Biochemist: A phenylalanine on a helix sits amid the site on our target, a ribosomal protein eL8/eL30/eS12/Gadd45 domain-containing protein from Bacillota.

The target sequence is: MTHCARSLQPIMNSKLNSAIGFAMKAGKLVSGDFSVEKTVRARKAKLALIDSEASDNTKDKYRSMCENAGIALIEVEELGRWIGKPGRMIAAATDEQFTTMIKRASAQE

The starting antibody Fv is: VH: QITLKESGPTLVKPTQTLTLTCTFSGFSLSTDDVIISWIRQPPGKALEWLASIMWSDAKMYNPSLKSRLTVTKDTSKNQVVLTMTNMDPVDTATYYCARLDNFILSYWGQGTLVTVSS VL: DIQMTQSPSSLSTSVGDRVTITCRASQDIGRFLAWYQQKPGKAPKLLIYDASTLQSGVASRFSGSGSGTDFTFTISSLQPEDVATYFCQQDDKFPLTFGQGTKLEIK

Folding the sequences together gives this model.
């Protein structure tokens, strides 16, 4: 997995991206296909995030899964970059505070 | 340019509540994507992270101290406030506020020594 | 929580010498590691982030390497102004955690 270089200047470029990063480092975000499916099936996911460049098949899978679970699915550009795991296409938030933060940030963008 | 400064009492008695204010300039919580953190250092010992607060009001606390800590912000005053209850002599330390840039502690205040004794 | 173990705890060496300090994380933290310099009575100063990236304005004699669990900080040629305590810090996960520090002196 290729390391994603960080920049100290500028600071995180948008409220959505910094919210996702904070949630990840706070242990409130799981990522990757297996972990996200497990978390949604366990009814612990409150929100899912999907990379805008995910395949149509992957997007359809998670749209159905999130609809069945009654949770929102938000498309995010460069998701893997903002969670510090390049190549990851899917993540799920497991905490209400961080879910609210991410939803608010997404609505403003 | 970017500065942070800690203010508050330098001497507290055991069981008292400590309130520290971080006042910063050169950036704003309302317009910048920053996190303000509180870190302490007992004399001659390692630094210990206490709490972080984000522009969105999202917060994280050190689990070992979570029941004693509250962090709040006042965006209009460029201030972040730390409250720590039930102070004990082992809490004697220099307390720093710092700004995280992409989760790296790039800018630090000068620190304020808080002594907890009778 | 991720524990950061740093060695040696202190080091005394001569001007011009190469200095090496190591830091070990209790679990894989990728490259989410920073190095700080702290002089007595002063706040820490960031030297290196992302294990090996030199902060702007920091002298080129400072360098860092490593990934995963084992990290190394190097001063290629010790200068008198480098007398300080040096410590690592991980930013992979909260709680943010710090090494115990290495006190560097010139003999």
């Amino acid at each position: 997995m290729t390391h994603c270089a960080r920049s100290l200047q500028p600071i995180m470029n948008s409220k959505l991206n910094s919210a996702i990063g904070f949630a990840m480092k706070a242990g409130k975000l799981v990522s990757g296909d297996f972990s996200v499916e497990k978390t949604v099936r366990a009814r612990k996911a409150k929100l899912a995030l999907i990379d805008s460049e995910a395949s149509d098949n992957t997007k359809d899978k998670y749209r159905s899964m999130c609809e069945n679970a009654g949770i929102a699915l938000i498309e995010v550009e460069e998701l893997g970059r903002w969670i510090g795991k390049p190549g990851r296409m899917i993540a799920a938030a497991t905490d209400e505070q961080f879910t609210t933060m991410i939803k608010r940030a997404s609505a403003q963008e | 340019q970017i500065t942070l400064k800690e203010s508050g009492p330098t001497l507290v008695k055991p069981t008292q509540t400590l309130t520290l204010t971080c006042t910063f300039s050169g950036f704003s919580l309302s317009t910048d994507d920053v996190i303000i953190s509180w870190i302490r250092q007992p004399p001659g010992k390692a630094l210990e992270w206490l709490a972080s607060i984000m522009w969105s009001d999202a917060k994280m606390y050190n689990p070992s101290l979570k029941s004693r800590l509250t962090v709040t912000k006042d965006t209009s005053k460029n201030q972040v406030v730390l409250t720590m209850t039930n102070m004990d002599p082992v809490d004697t330390a220099t307390y720093y506020c710092a700004r995280l840039d992409n989760f790296i502690l790039s800018y630090w205040g000068q620190g304020t020594l808080v002594t907890v004794s009778s | 929580d991720i524990q950061m173990t740093q060695s040696p705890s202190s080091l005394s060496t001569s001007v011009g010498d190469r200095v090496t300090i190591t830091c070990r994380a209790s679990q894989d933290i990728g490259r989410f590691l920073a190095w700080y310099q702290q002089k007595p009575g002063k706040a820490p100063k960031l030297l290196i982030y992302d294990a090996s990236t030199l902060q702007s304005g920091v002298a080129s004699r400072f360098s860092g390497s490593g990934s995963g669990t084992d990290f190394t900080f190097t001063i290629s040629s010790l200068q008198p102004e480098d007398v300080a305590t040096y410590f690592c810090q991980q930013d992979d996960k909260f709680p943010l955690t710090f090494g115990q520090g290495t006190k560097l002196e010139i003999k």

Numbering runs sequentially along each chain, with no antibody scheme. How do the two meet?

Structural biologist: The structures and binding effects are computed, so take them as plausible estimates rather than measurements. That residue, target Phe22, lies against heavy-chain Ile35, Met54, Ala58, Met60 and Phe103, and light-chain Phe94. Light-chain Asp50 and Asp91 form salt bridges with target Arg6.

Biochemist: What happens with heavy-chain F103E and light-chain R31Y?

Structural biologist: The variant underperforms the start in silico. In CDR-H3, Phe103 rests against target Met12, Gly21, Phe22 and Lys25, whereas glutamate offers only a salt bridge to Lys25. The light-chain mutation gives up contact with target His3. Lost aromatic packing is a likely cost, though neither mutation is tested alone.

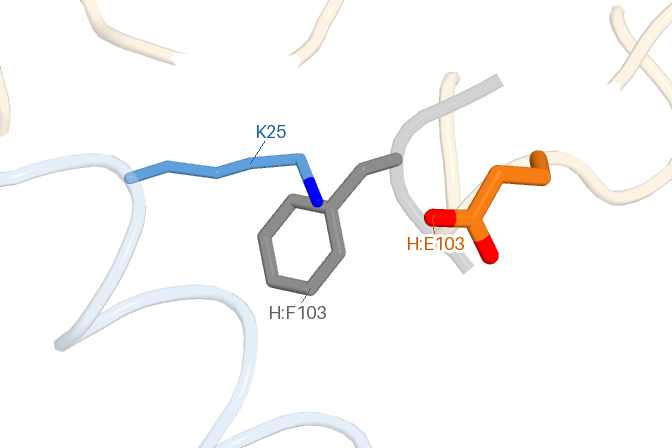
Heavy-chain F103E beside target Lys25, with the old binder laid onto the new pose, the old side chain gray, the new one orange and the target blue. Here and below, any dashes link polar atoms that lie close in one sampled model; the text goes by what most predictions agree on, which may be fewer bonds.

Biochemist: And light-chain L96Y?

Structural biologist: It outperforms the start in silico and becomes the current lead. This CDR-L3 leucine has no lasting target contact, and tyrosine only grazes target Lys25. The benefit may be indirect: heavy-chain Trp55 gains a hydrogen bond to target Ser18 and light-chain Phe32 meets target Gly84, although some other contacts disappear.

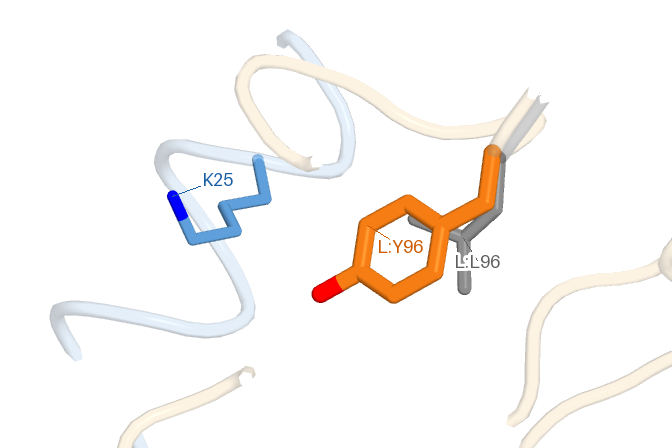
Light-chain L96Y beside target Lys25.

Biochemist: How about heavy-chain A58Y with N102Y?

Structural biologist: In silico, the pair greatly underperforms the current lead. Heavy-chain Tyr58 presses against target Phe22, Gln97, Phe98 and Met101, which alanine only skims. Heavy-chain Tyr102 reaches target Arg6, Leu8 and Trp82, where asparagine has no steady partner. But polar bonds to target Lys15 and Ser18 vanish, suggesting that the added bulk disturbs the fit elsewhere.

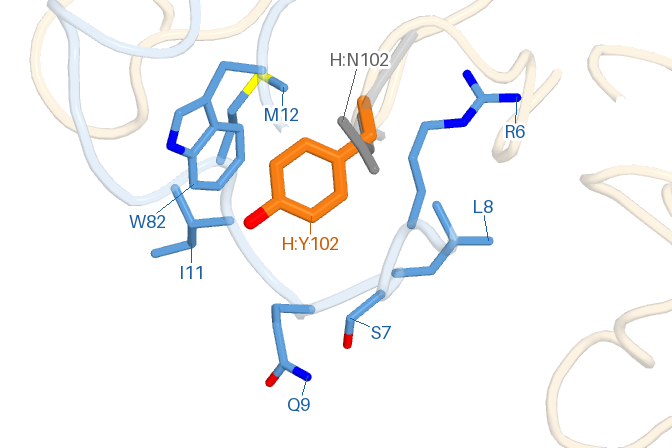
Heavy-chain N102Y near target Arg6, Leu8 and Trp82.

Biochemist: What about heavy-chain F103K with light-chain D50F?

Structural biologist: This underperforms by a wide margin in silico, and no reliable bound arrangement emerges. Light-chain Asp50 has no stable contact in the current lead, while heavy-chain Phe103 covers target Gly21, Phe22 and Lys25. I suspect the exchange of that ring for a positive charge near a target lysine.

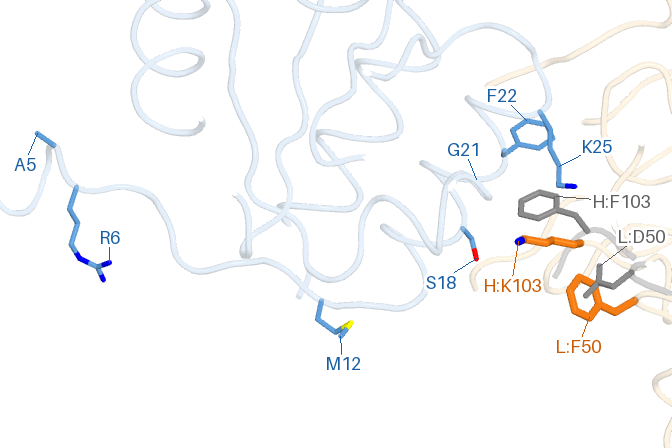
Heavy-chain F103K and light-chain D50F with target Arg6, Gly21, Phe22 and Lys25.

Biochemist: Take heavy-chain M54I with light-chain Y49Q and Y96K.

Structural biologist: Together they underperform heavily in silico, leaving the binder's placement uncertain. In CDR-H2, flexible Met54 fits against target Ser18, Phe22 and Met101, which branched isoleucine may not manage. Light-chain Lys96 could also repel target Lys25, while framework Tyr49 of that chain has no steady contact to lose. The causes cannot be separated.

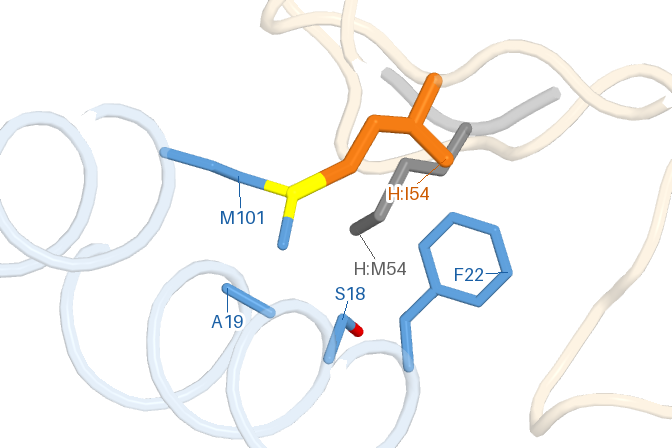
Heavy-chain M54I among target Ser18, Ala19, Phe22 and Met101.

Biochemist: What does heavy-chain S52R do?

Structural biologist: On its own, it greatly underperforms in silico. The small CDR-H2 serine sits against target Phe22, and with arginine the complex cannot be placed with confidence. There is probably too little room for a long, charged side chain.

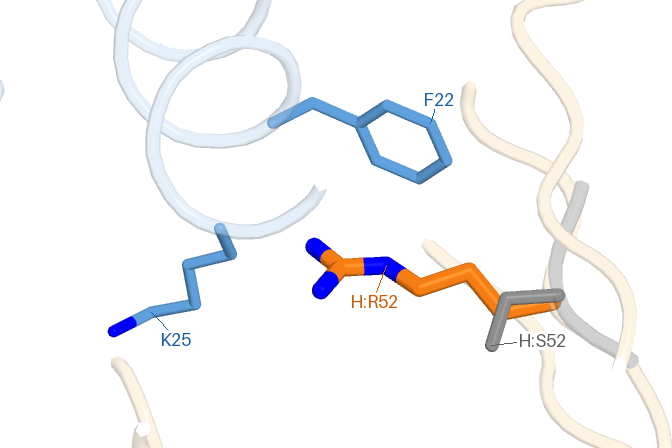
Heavy-chain S52R near target Phe22 and Lys25, with the variant laid onto the earlier design's pose.

Biochemist: And heavy-chain S30Q with light-chain D91I?

Structural biologist: The variant underperforms severely in silico, with no dependable structure of the complex. Heavy-chain Ser30 and light-chain Asp91 hydrogen-bond through their backbones to target Lys15 and Lys25, respectively. New side chains could in principle keep such bonds, so altered loop shape or the lost negative charge may be responsible.

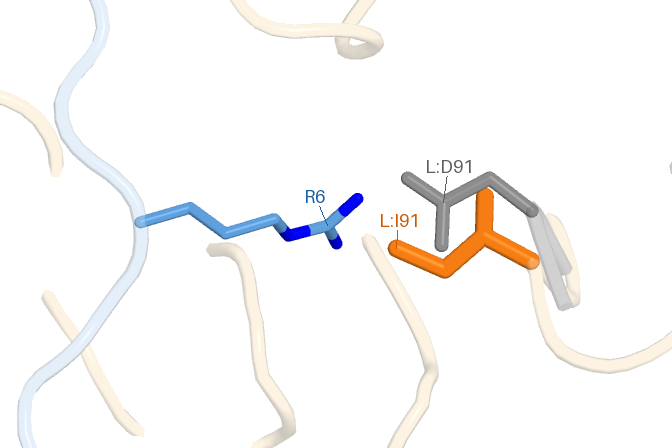
Light-chain D91I near target Arg6, with the variant laid onto the earlier design's pose.

Biochemist: What about heavy-chain N102Y alone?

Structural biologist: It underperforms the current lead in silico. Tyrosine adds packing with target Ser7, Ile11 and Trp82 that asparagine lacks, but light-chain Phe94 loses target Ala26. New contacts at the edge may not repay a disturbed centre. The drop is smaller than with heavy-chain A58Y included, suggesting that mutation adds its own cost.

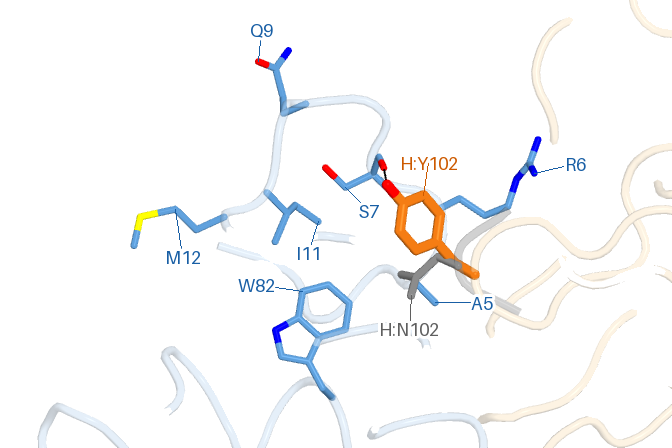
Heavy-chain N102Y near target Ser7, Ile11 and Trp82.

Biochemist: How do heavy-chain S52L and D101V fare with light-chain F94W?

Structural biologist: They greatly underperform in silico and yield no trustworthy pose. Heavy-chain Ser52 and light-chain Phe94 both touch target Phe22, so enlarging both may crowd it. Phe94 also lies against target Lys25 and Ala26, while heavy-chain Asp101 has no regular partner.

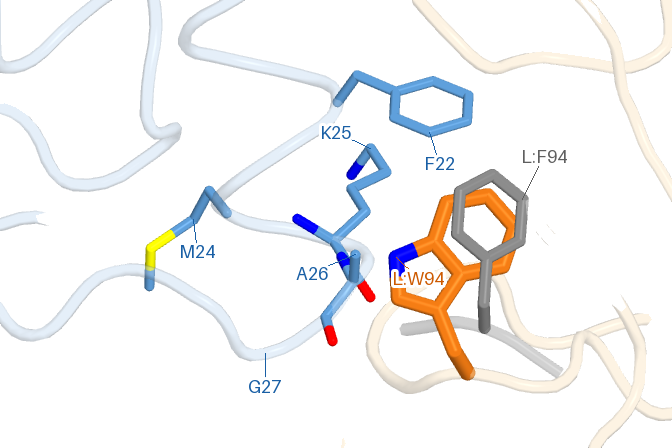
Light-chain F94W near target Phe22, Lys25 and Ala26, with the variant laid onto the earlier design's pose.

Biochemist: And the charge reversal, heavy-chain D101K?

Structural biologist: It roughly ties with the current lead in silico and is not kept. Neither side chain at this CDR-H3 position holds onto the target, which may explain the tolerance. Heavy-chain Asp33 loses its salt bridge to target Lys15 without an evident net penalty.

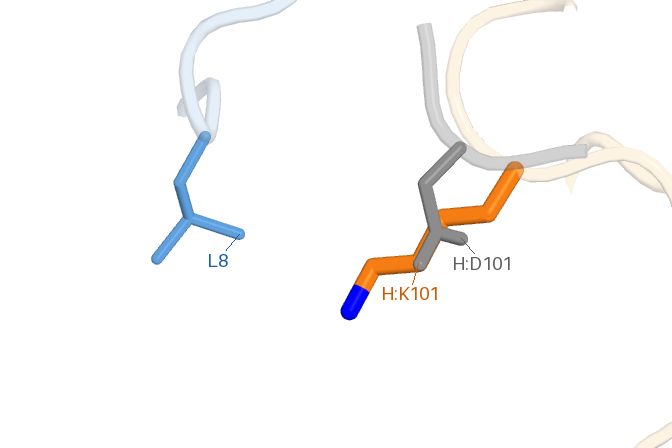
Heavy-chain D101K near target Leu8.

Biochemist: What of heavy-chain S30E with light-chain F32D and K93R?

Structural biologist: This variant outperforms in silico, so all three mutations join the current lead. In CDR-L1, Asp32 trades the ring's contact with target Gly84 for a salt bridge to target Arg6. Heavy-chain Glu30 keeps the backbone bond to target Lys15, and light-chain Arg93 brushes target Lys25 as lysine does. Acids plausibly suit this basic surface, but no single mutation can claim the gain.

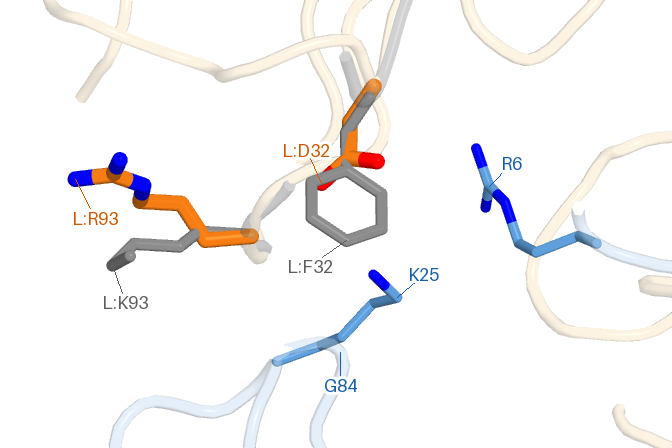
Light-chain F32D and K93R with target Arg6, Lys25 and Gly84.

Biochemist: How does light-chain F94Y compare?

Structural biologist: In silico it underperforms. Tyrosine preserves this CDR-L3 position's packing with target Phe22 and Lys25, and its backbone bond to Lys25, but loses target Ala26. Heavy-chain Ser52 and Ala58 also part from target Phe22 and Met101, respectively. The added hydroxyl may fit poorly in this snug, largely nonpolar spot.

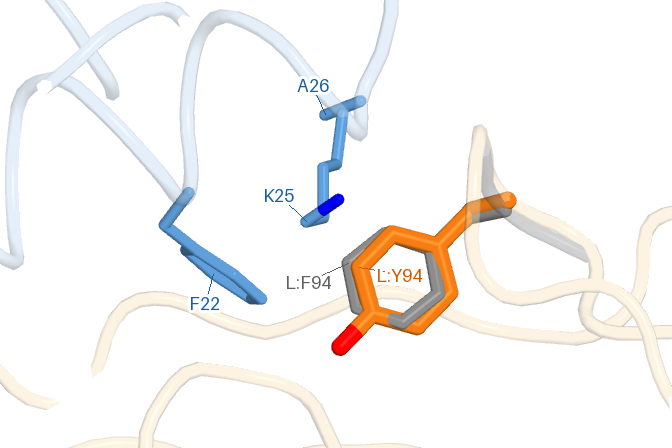
Light-chain F94Y with target Phe22, Lys25 and Ala26.

Biochemist: And heavy-chain W55L with S106D?

Structural biologist: The pair underperforms by a large margin in silico. Heavy-chain Trp55 lies against target Lys15 and Ala105 and hydrogen-bonds to target Ser18, whereas leucine scarcely reaches Lys15. The aspartate loses serine's faint contact with target Leu8. The binder shifts and other bonds to Lys15 break, so the indole may act as a brace.

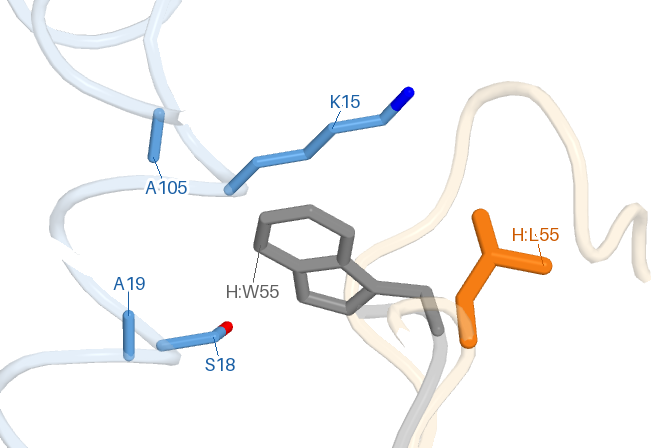
Heavy-chain W55L with target Lys15, Ser18, Ala19 and Ala105.

Biochemist: Consider heavy-chain F103H with light-chain D50Y and D92P.

Structural biologist: That combination greatly underperforms in silico. Histidine hydrogen-bonds to target Lys25 but gives up phenylalanine's packing with target Ser18, Gly21 and Phe22. Light-chain Asp50 has a salt bridge to target Arg6 in the current lead, and tyrosine engages target His3 instead. Proline, like the aspartate it replaces, only skims Lys25, though it may constrain CDR-L3.

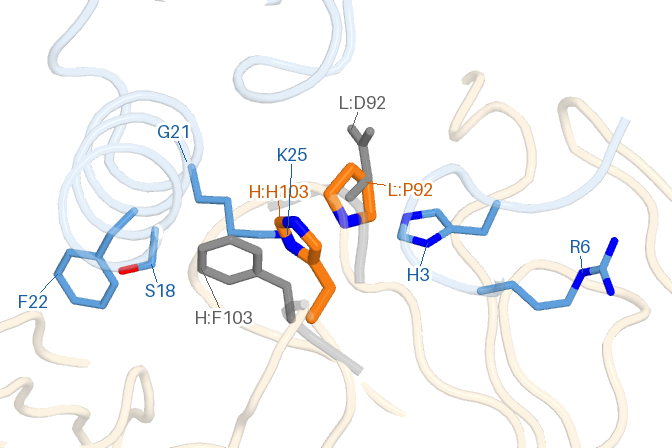
Heavy-chain F103H and light-chain D92P with target Ser18, Gly21, Phe22 and Lys25.

Biochemist: What about heavy-chain I35P with S56E?

Structural biologist: It outperforms the current lead in silico, and both mutations are kept. In CDR-H1, proline retains isoleucine's contact with target Phe22. In CDR-H2, glutamate keeps serine's contact with target Met101 and adds a salt bridge to target Arg104.

The binder shifts, bringing heavy-chain Met54 onto target Phe98 and heavy-chain Trp55 onto target Ser18 and Phe22, while heavy-chain Glu30 and Asp33 release target Lys15. The new charge pair and packing presumably outweigh those losses.

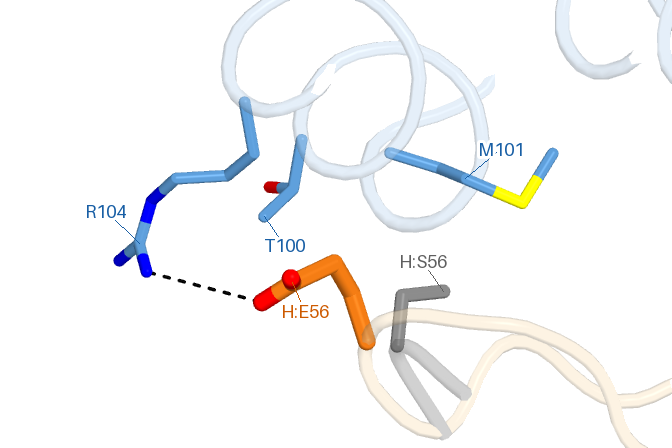
Heavy-chain S56E with target Thr100, Met101 and Arg104, with the old binder laid onto the new pose.

Biochemist: And light-chain S52E with F94L?

Structural biologist: The result is about level in silico, so the current lead stays. Light-chain position 52 has no steady contact either way. Leucine loses target Phe22 but retains target Lys25, Ala26 and the backbone bond, while heavy-chain Met60 picks up Phe22, perhaps compensating. Light-chain Asp32 loses its salt bridge, which in the current lead is to Lys25.

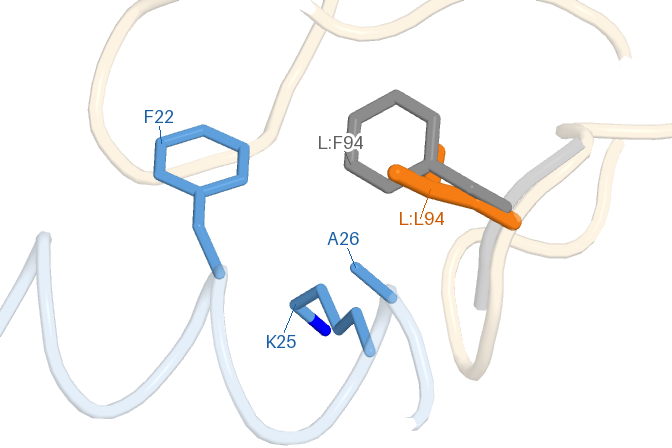
Light-chain F94L with target Phe22, Lys25 and Ala26.

Biochemist: What happens on reverting with heavy-chain E56S and light-chain D32F?

Structural biologist: The variant underperforms sharply in silico. The salt bridges to target Arg104 and Lys25 disappear, leaving serine against target Met101 and phenylalanine against target Arg6 and Gly84. The binder shifts, regaining bonds to target Lys15 but losing CDR-H2 packing around target Phe22 and Phe98. This supports the acids as a pair, without showing which matters more.

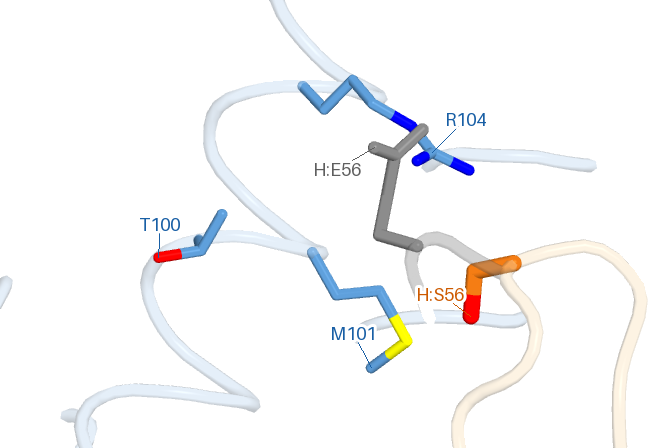
Heavy-chain E56S with target Thr100, Met101 and Arg104.

Biochemist: Which design comes out best overall?

Structural biologist: The one carrying heavy-chain S30E, I35P and S56E with light-chain F32D, K93R and L96Y. It far outperforms the start in silico, and its interface is predicted with confidence.

Its sequence is: VH: QITLKESGPTLVKPTQTLTLTCTFSGFSLETDDVPISWIRQPPGKALEWLASIMWEDAKMYNPSLKSRLTVTKDTSKNQVVLTMTNMDPVDTATYYCARLDNFILSYWGQGTLVTVSS VL: DIQMTQSPSSLSTSVGDRVTITCRASQDIGRDLAWYQQKPGKAPKLLIYDASTLQSGVASRFSGSGSGTDFTFTISSLQPEDVATYFCQQDDRFPYTFGQGTKLEIK

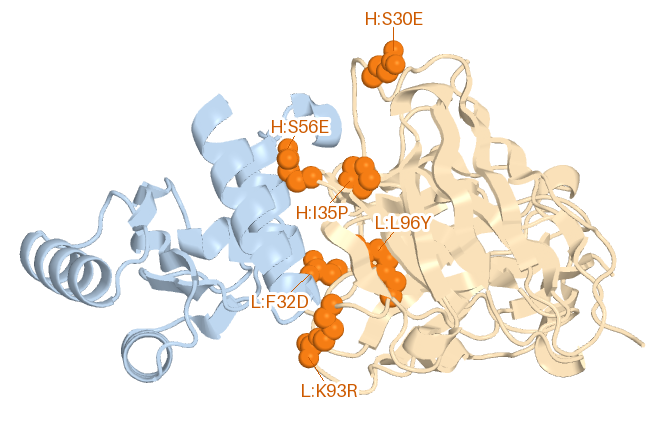
The whole final complex, with the target pale blue, the binder pale orange and side chains that differ from the start as orange spheres.

Biochemist: So what does this target want from a binder?

Structural biologist: The predictions favor a nonpolar enclosure for target Phe22, built from heavy-chain Pro35, Met54, Trp55, Leu100 and Phe103 and light-chain Phe94, with CDR-H2 extending over target Phe98 and Met101. They favor keeping the large aromatic rings at heavy-chain 55 and 103. Light-chain 94 seems to need a nonpolar side chain, phenylalanine or leucine, that reaches target Ala26 while its backbone bonds to target Lys25.

Around that core, they favor acids facing basic residues: heavy-chain Glu56 for target Arg104, and light-chain Asp32 for target Lys25, which also bonds to the backbone of light-chain Asp91.

They argue against bulk at heavy-chain 52, tyrosine at heavy-chain 102 or light-chain 94 and, on evidence from combined mutations, a large ring at heavy-chain 58 or polar replacements for heavy-chain Phe103. Added contacts appear to help predicted binding when the packing around target Phe22 survives.